The target is a Rieske domain-containing protein from Actinomycetes.

Target sequence: MAEPLPEQFVAVAAEDELWDGEMASYEIDGSEVLLLRLDGEYRAYNGECPHQSTPLVEGELDGYTLTCRTHEWSFDARTGAGLNPAMARLRRHEVRLSDGCVWVSRSEERGIRS

Starting nanobody sequence: QVQLQESGGGLVQAGGSLRLSCAASGNISGIHYMGWYRQAPGKERELVAGIFDNGVTIYADSVKGRFTISRDNAKNTVYLQMNSLKPEDTAVYYCAVRLRLGGRYRVGKDYWGQGTQVTVSS

The two are predicted to dock like this:
Amino acid sequence: MAEPLPEQFVAVAAEDELWDGEMASYEIDGSEVLLLRLDGEYRAYNGECPHQSTPLVEGELDGYTLTCRTHEWSFDARTGAGLNPAMARLRRHEVRLSDGCVWVSRSEERGIRS
Amino acid sequence: QVQLQESGGGLVQAGGSLRLSCAASGNISGIHYMGWYRQAPGKERELVAGIFDNGVTIYADSVKGRFTISRDNAKNTVYLQMNSLKPEDTAVYYCAVRLRLGGRYRVGKDYWGQGTQVTVSS
């Protein structure tokens, strides 16, 4: 019989857990998810750098620039768009704030094709 | 390496109370989150209550006002006080723990207890 469907969102952090400019990683369904906070807003991305799967949390968040530790690929942390190389992008997870907690979707968001 | 020791389950009549405990031991660098989940036959596992290391709590709507989660950080132990129990609370209750890995900014997977049966008879 079909397996039970998991909840679509996981509570990963208290809403006041991170300060602006901080990031943390969480393991959801065997996959690493990066949570970061900028300008009072949380954003979540697949936690592995697209280049060689290096955990992004081991990199550096400086202003709006997220830099992977290995080979220093960089991304705009507000959007996930690649800065170097410009063609790269991070896969996004949906974030919701509820009940004093940060909730992150188990699945990556569906992108709009260009 | 984390072991979870659950206790406090059992059989109780509707309207009664039980208190569940779950102690975490082993190589523990810090506990970010402790939670209670339950799974009744034929249903998926659901969150019952959770508590973060800063004291923030969450509860499923079905247990609000009846269940209280708390933790003792010195003992790495989480408790679930279950009052006004109903037959629909019958389930296997699982403790889960998430650890901080290598400092503040990495949180690992859930570690799960073996589960403890709670049976509420009418």

Every structure and binding outcome here is a computed prediction, with no experimental measurement behind it.

If Phe52Trp and Val56Ile are made together in the binder's CDR2, binding is predicted to be poorer than for the starting design, which stays on as the parent for the next step. Phe52 rests against target Ala11, Val12, Ala13 and Cys101, whereas tryptophan leaves Ala11 and Val12 and reaches Ala14. Ile56 meets target Ala14 just as valine does, and binder Asn54 loses its hydrogen bond to target Asp16. The larger ring may fit this patch less well, but the effects of the two replacements cannot be separated.

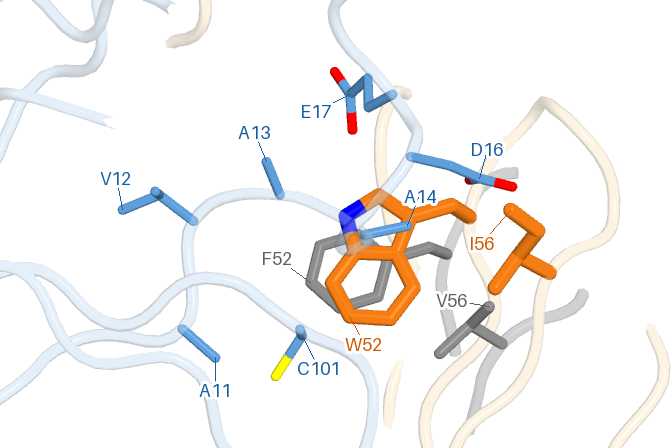
Phe52Trp and Val56Ile, with old side chains in gray, new ones in orange, and target residues including Ala11 to Ala14 and Cys101 in blue. These views use one predicted model apiece and draw its polar contacts as dashes; only those that persist from model to model count as bonds in the text.

The Arg98Leu variant is predicted to be a far weaker binder than the parent and is set aside. In CDR3, Arg98 donates a hydrogen bond to the backbone of target Ala11. Leucine cannot do this and instead leans against target Val10 and Val12. The pose shifts, bringing the binder's framework against target Pro6 and Asp99 while contacts with target Asp16, Glu17 and Trp103 are lost. The new contacts appear to be poor compensation.

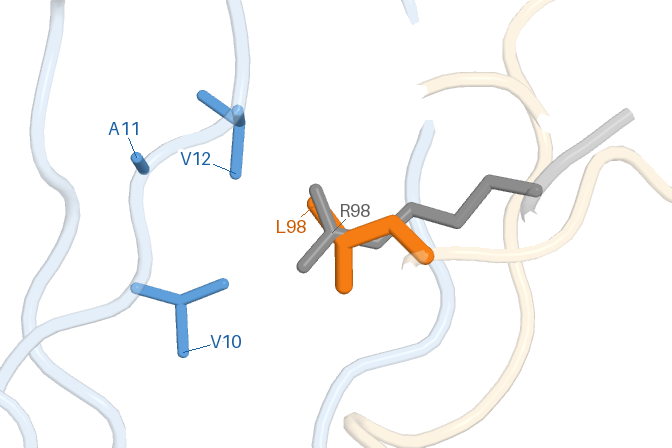
Arg98Leu beside target Val10, Ala11 and Val12.

The variant carrying Tyr105Lys and Lys109Tyr, both in CDR3, is expected to lose a great deal of affinity, so the parent stays. Tyr105 lies against target Leu18, Glu22 and Ala24 and hydrogen bonds to Glu22; lysine retains only the main-chain bond to target Ser25. Neighboring binder Arg104 also loses its links to target Glu17 and Glu22. Tyr109 touches target Glu27 as the lysine does, so the visible damage centers on position 105, although either replacement could contribute.

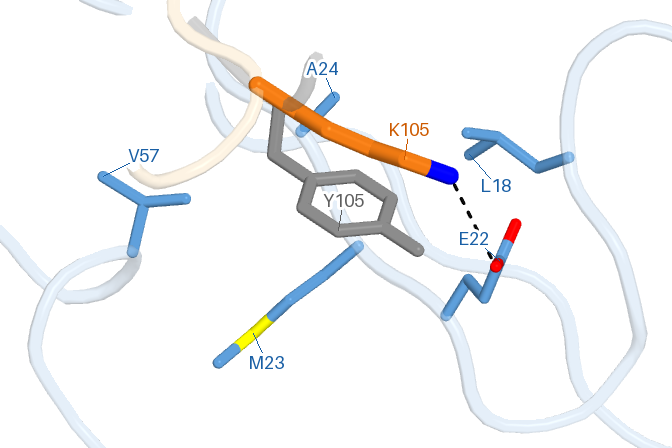
Tyr105Lys with target Leu18, Glu22, Met23, Ala24 and Val57.

The next step combines Phe52Asn with Gly108Asp. The predicted hold on the target is far looser, and the pair is dropped. In the parent, Phe52 covers a largely nonpolar patch and CDR3's Gly108 just grazes target Glu27. The variant cannot be placed reliably, so its contacts are unknown. Losing the ring and putting an acid near a glutamate are both plausible costs.

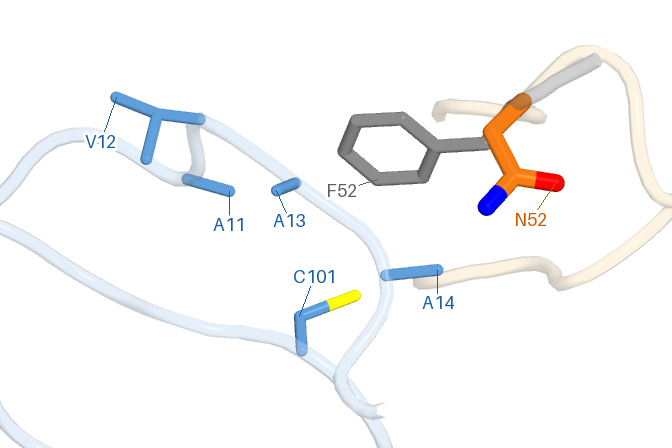
Phe52Asn laid onto the parent's pose, beside target Ala11 to Ala14 and Cys101.

Taken alone, Arg98Lys is predicted to bind much less tightly than the parent, so arginine stays. No dependable pose emerges to show what becomes of the hydrogen bond to the backbone of target Ala11. Since lysine preserves the positive charge, this result and the leucine one suggest that the site depends on arginine's reach and its flat, hydrogen-bonding guanidinium group.

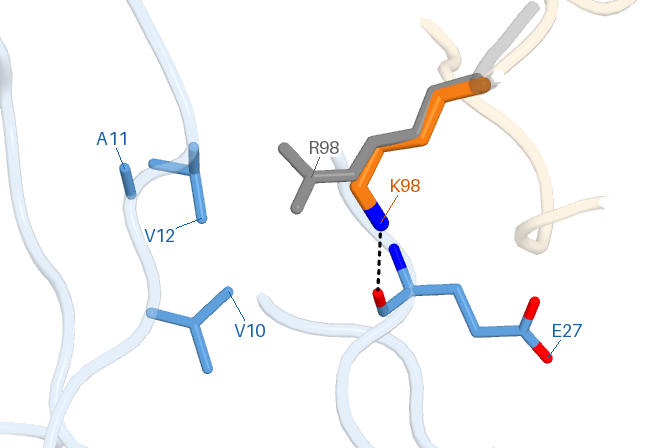
Arg98Lys with target Val10, Ala11, Val12 and Glu27.

If Tyr33Phe is made in CDR1, predicted binding is comparable, and the parent is retained. Neither ring makes a lasting contact with the target, which probably explains why removing the hydroxyl matters little. Binder Asp61 comes near the like-charged target Asp99 without an evident penalty.

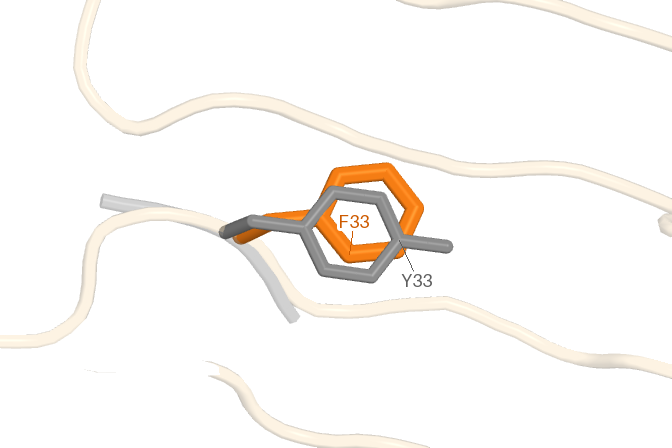
Tyr33Phe, with no target residue near enough to be drawn.

The Tyr105Leu variant is computed to bind about as well as the parent and is not carried forward. Leucine keeps the contact with target Ala24 and the main-chain bond to Ser25, while giving up target Leu18 and Glu22. The ring and its hydroxyl therefore seem dispensable, at least when a hydrophobic side chain still covers Ala24.

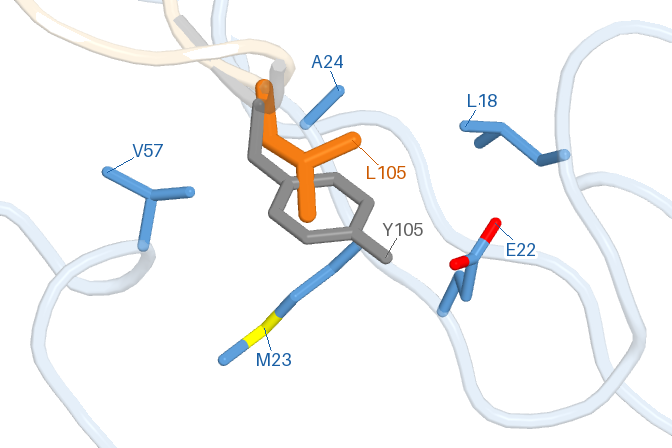
Tyr105Leu near target Leu18, Glu22, Met23, Ala24 and Val57.

The Gly108Val variant is expected to lose affinity, so glycine stays. Where glycine only brushes target Glu27, valine meets target Tyr26 and makes a main-chain hydrogen bond with Ser25. The pose moves, however. Binder Arg104 loses target Glu17 and Glu22, binder Arg106 takes up a salt bridge to Glu22, and binder Val56 leaves target Ala14. Glycine may allow a loop shape that a branched residue disfavors.

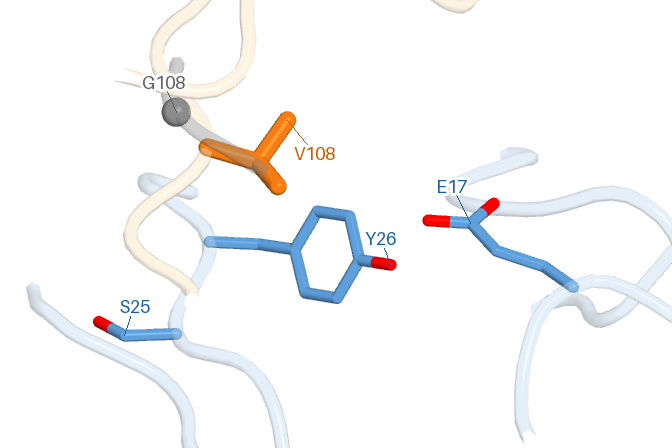
Gly108Val, with the old binder laid onto the new pose, beside target Glu17, Ser25 and Tyr26.

The next replacement is Phe52Glu. The modelled hold is far looser, and the parent stands. The variant has no trustworthy pose, but the phenylalanine's partners, target Ala11, Val12, Ala13 and Cys101, offer a clue. A carboxylate would have to shed water to sit there, probably with no positive charge to repay the cost.

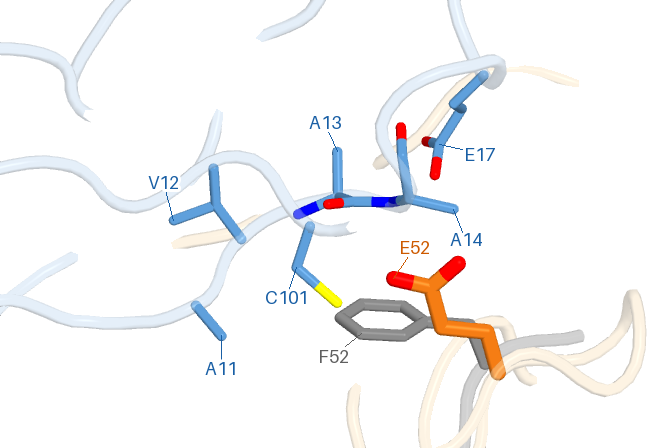
Phe52Glu laid onto the parent's pose, with target Ala11 to Ala14, Glu17 and Cys101.

On its own, Arg106Asn in CDR3 is predicted to bind less tightly than the parent and is not kept. Arginine forms salt bridges with target Glu32 and Glu58 and lies along Val57. The shorter, neutral asparagine hydrogen bonds to target Ser25 instead, apparently an inadequate exchange. Binder Ile58 also loses touch with target Trp103.

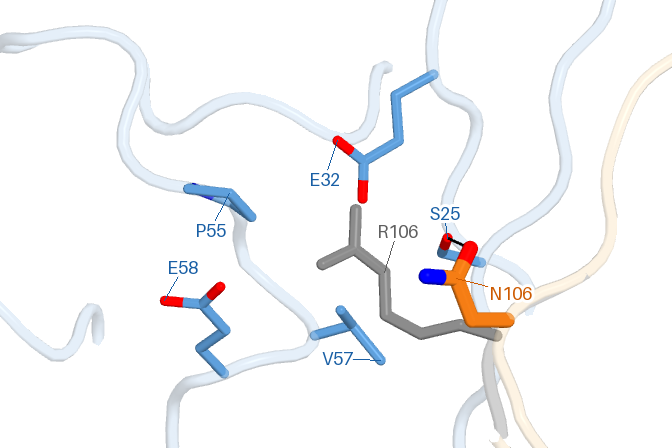
Arg106Asn among target Ser25, Glu32, Pro55, Val57 and Glu58.

If Phe52Trp and Arg106Leu are made together, binding is expected to be far poorer, leaving the parent unchanged. This step alters the ring over target Ala11 to Ala13 and removes the charge that pairs with target Glu32 and Glu58. The resulting pose is too uncertain to interpret. Trp52 has now appeared in two variants predicted to be weaker, though never by itself.

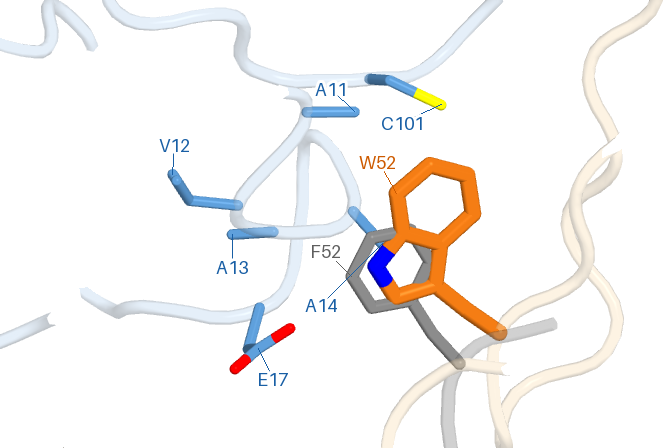
Phe52Trp with target Ala11 to Ala14, Glu17 and Cys101.

The Arg106Val variant is predicted to be a far weaker binder than the parent and is discarded. Valine touches target Ala24 and bonds through its main chain to Ser25, but the salt bridges to target Glu32 and Glu58 are gone. The disturbance spreads along the loop, as binder Arg104 and Tyr105 lose their polar links to target Glu22. A short, branched residue may both leave arginine's place unfilled and change how CDR3 lies.

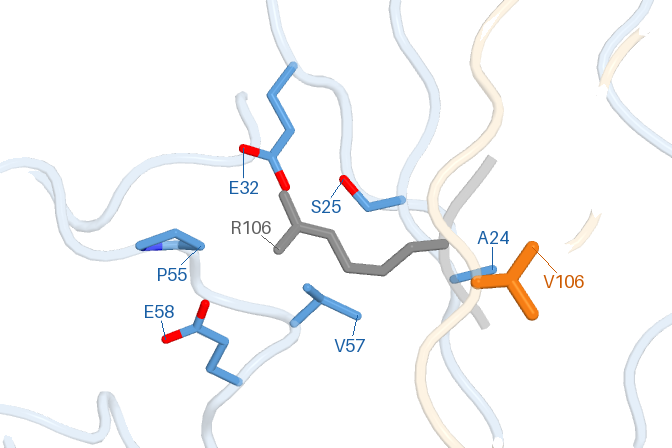
Arg106Val beside target Ala24, Ser25, Glu32, Val57 and Glu58.

The variant with Arg106Phe and Lys109Asp is expected to gain a great deal of affinity, and it becomes the parent. Phe106 gives up arginine's salt bridges and sets its ring against target Ser25 and Glu32. Where Lys109 only touches target Glu27, Asp109 also meets target Ile28 and hydrogen bonds to the backbone of Asp29 and Gly30. Charge alone would argue against an aspartate so close to Glu27 and Asp29. A carboxylate is a good acceptor for backbone NH groups, however, and those bonds may outweigh the repulsion. This step alone cannot divide the credit between the replacements.

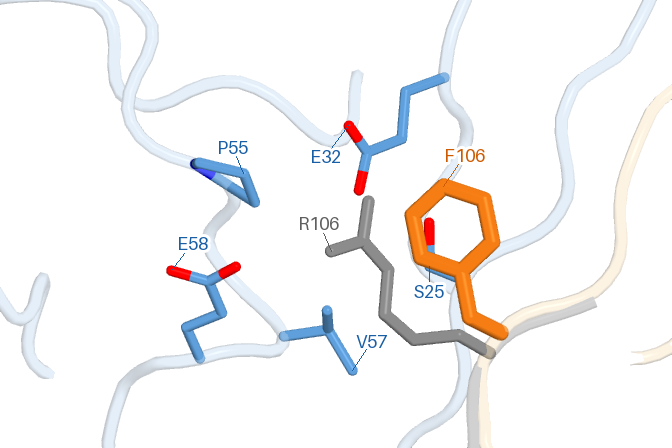
Arg106Phe with target Ser25, Glu32, Pro55, Val57 and Glu58.

The next step makes Arg104His in CDR3. The predicted hold is far looser than the new parent's, so arginine stays. Arg104 forms a salt bridge with target Glu22, whereas the shorter, mostly neutral histidine only skims target Ser25 and Val57. Losing that ion pair is a plausible cause, although contacts also change around CDR2 and the framework.

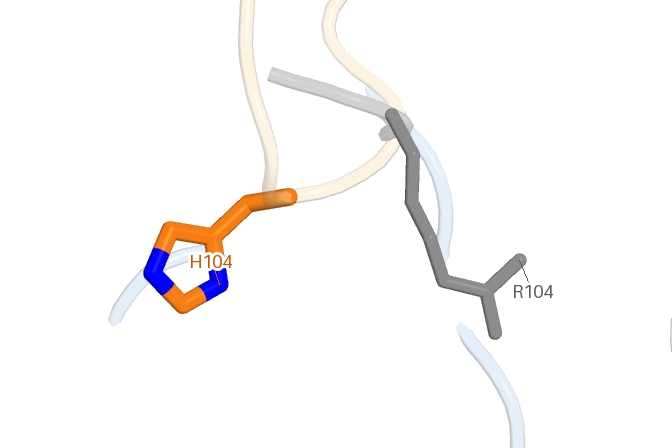
Arg104His, with the old binder laid onto the new pose and no target residue close enough to be drawn.

Taken together, Asn54Ser and Phe106Trp are predicted to leave binding about as tight as the parent's, and neither is adopted. In CDR2, Asn54 is by now only in faint contact with target Ala14 and Asp16, and serine finds no steady partner. Trp106 keeps target Ser25 and Glu32 and extends to Pro55, Val57 and Glu58. A wider footprint thus brings no net predicted gain in this pairing.

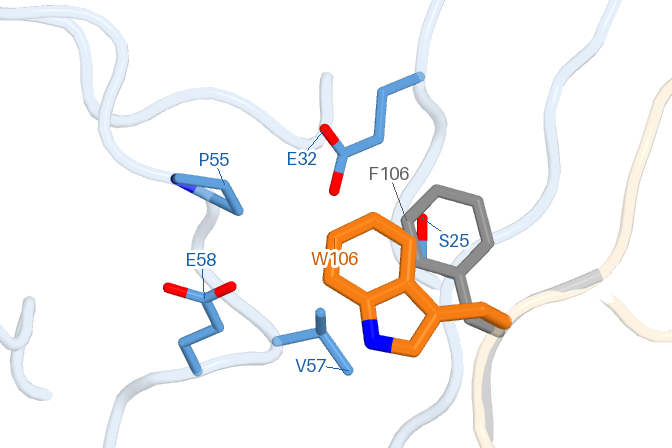
Phe106Trp among target Ser25, Glu32, Pro55, Val57 and Glu58.

If Asp109Lys is made, binding is predicted to be far poorer, and the parent keeps its aspartate. Lysine touches target Glu27 and makes a backbone hydrogen bond there, but loses target Ile28 and the bonds to Asp29 and Gly30. Binder Val107 also loses its main-chain bond to target Glu27. Because this restores the original residue while retaining Phe106, it shows that the parent's predicted strength depends heavily on Asp109, even though lysine better complements the local charge.

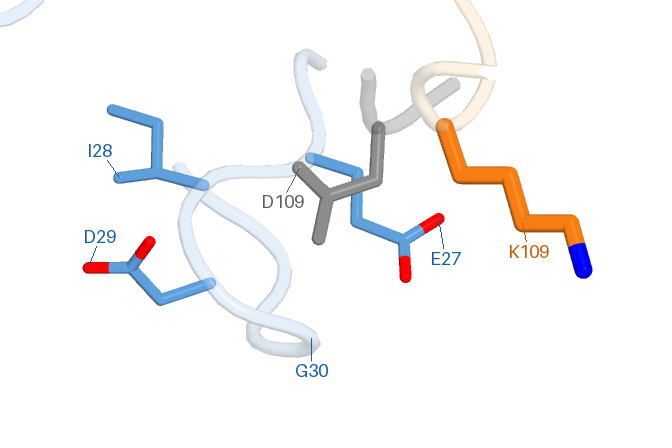
Asp109Lys beside target Glu27, Ile28, Asp29 and Gly30.

The Asp109Glu variant is expected to lose much of the parent's affinity and is set aside. Glutamate touches target Glu27 and Asp29 and still bonds to the backbone of Gly30, but it misses Ile28 and the backbone bond to Asp29. With charge unchanged, geometry is the likely explanation: an extra methylene seems to carry the carboxylate out of position.

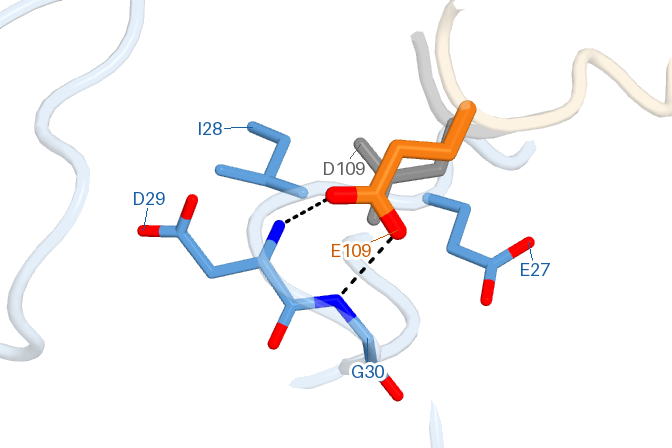
Asp109Glu with target Glu27, Ile28, Asp29 and Gly30.

The next replacement is Ile58Leu in CDR2. The predicted hold is tighter, and this variant becomes the parent. Both isomers sit against target Cys101 and Trp103, so the contacts do not explain the gain. Leucine's different branching may simply fit the surface more comfortably.

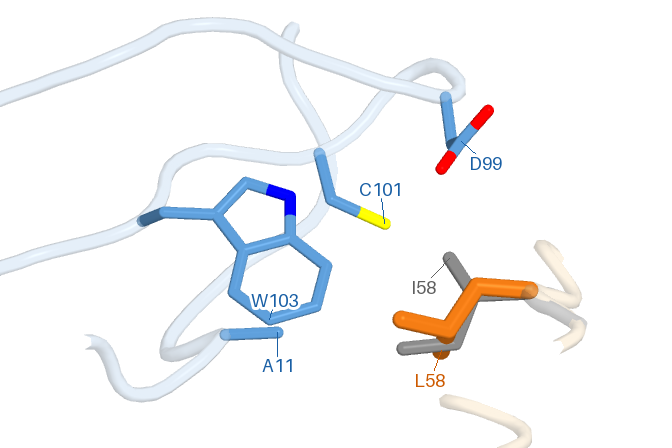
Ile58Leu near target Ala11, Asp99, Cys101 and Trp103.

The best design overall carries Ile58Leu, Arg106Phe and Lys109Asp. It is predicted to bind far better than the starting nanobody, and its interface is modelled with confidence.

Final sequence: QVQLQESGGGLVQAGGSLRLSCAASGNISGIHYMGWYRQAPGKERELVAGIFDNGVTLYADSVKGRFTISRDNAKNTVYLQMNSLKPEDTAVYYCAVRLRLGGRYFVGDDYWGQGTQVTVSS

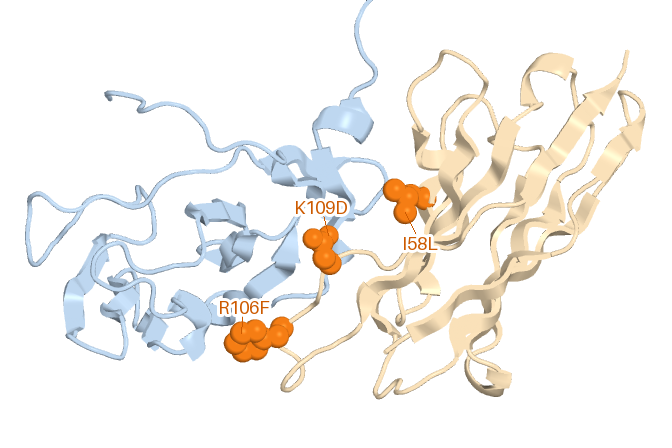
The whole final complex, with the target in pale blue, the binder in pale orange, and side chains that differ from the start as orange spheres.

Against this target, the predictions favor a CDR3 whose main chain pairs with target Ser25 and Glu27 through binder positions 105 and 107, followed by glycine at 108 and aspartate at 109 to engage the backbone of target Asp29 and Gly30. Binder position 105 accepts tyrosine or leucine. Alongside Asp109, position 106 accommodates phenylalanine and apparently tryptophan, although an advantage over arginine is not established. Arginine is favored at binder position 98, where it reaches the backbone of target Ala11, and at 104, even though that residue's salt bridge to target Glu22 is not among the final contacts. Binder His32 and Arg100 engage target Glu17 but remain untested.

In CDR2, the predictions favor phenylalanine at 52 over the target's nonpolar patch from Ala11 to Ala13, and leucine at 58 against target Cys101 and Trp103. They argue against an acid at binder position 52, asparagine or valine at 106, valine at 108, and choosing lysine at 109 merely because the nearby target surface is acidic. Even charge-preserving replacements at 98 and 109 carry large predicted losses, so side chains that bond to this target's backbone appear to need a close match in length and shape.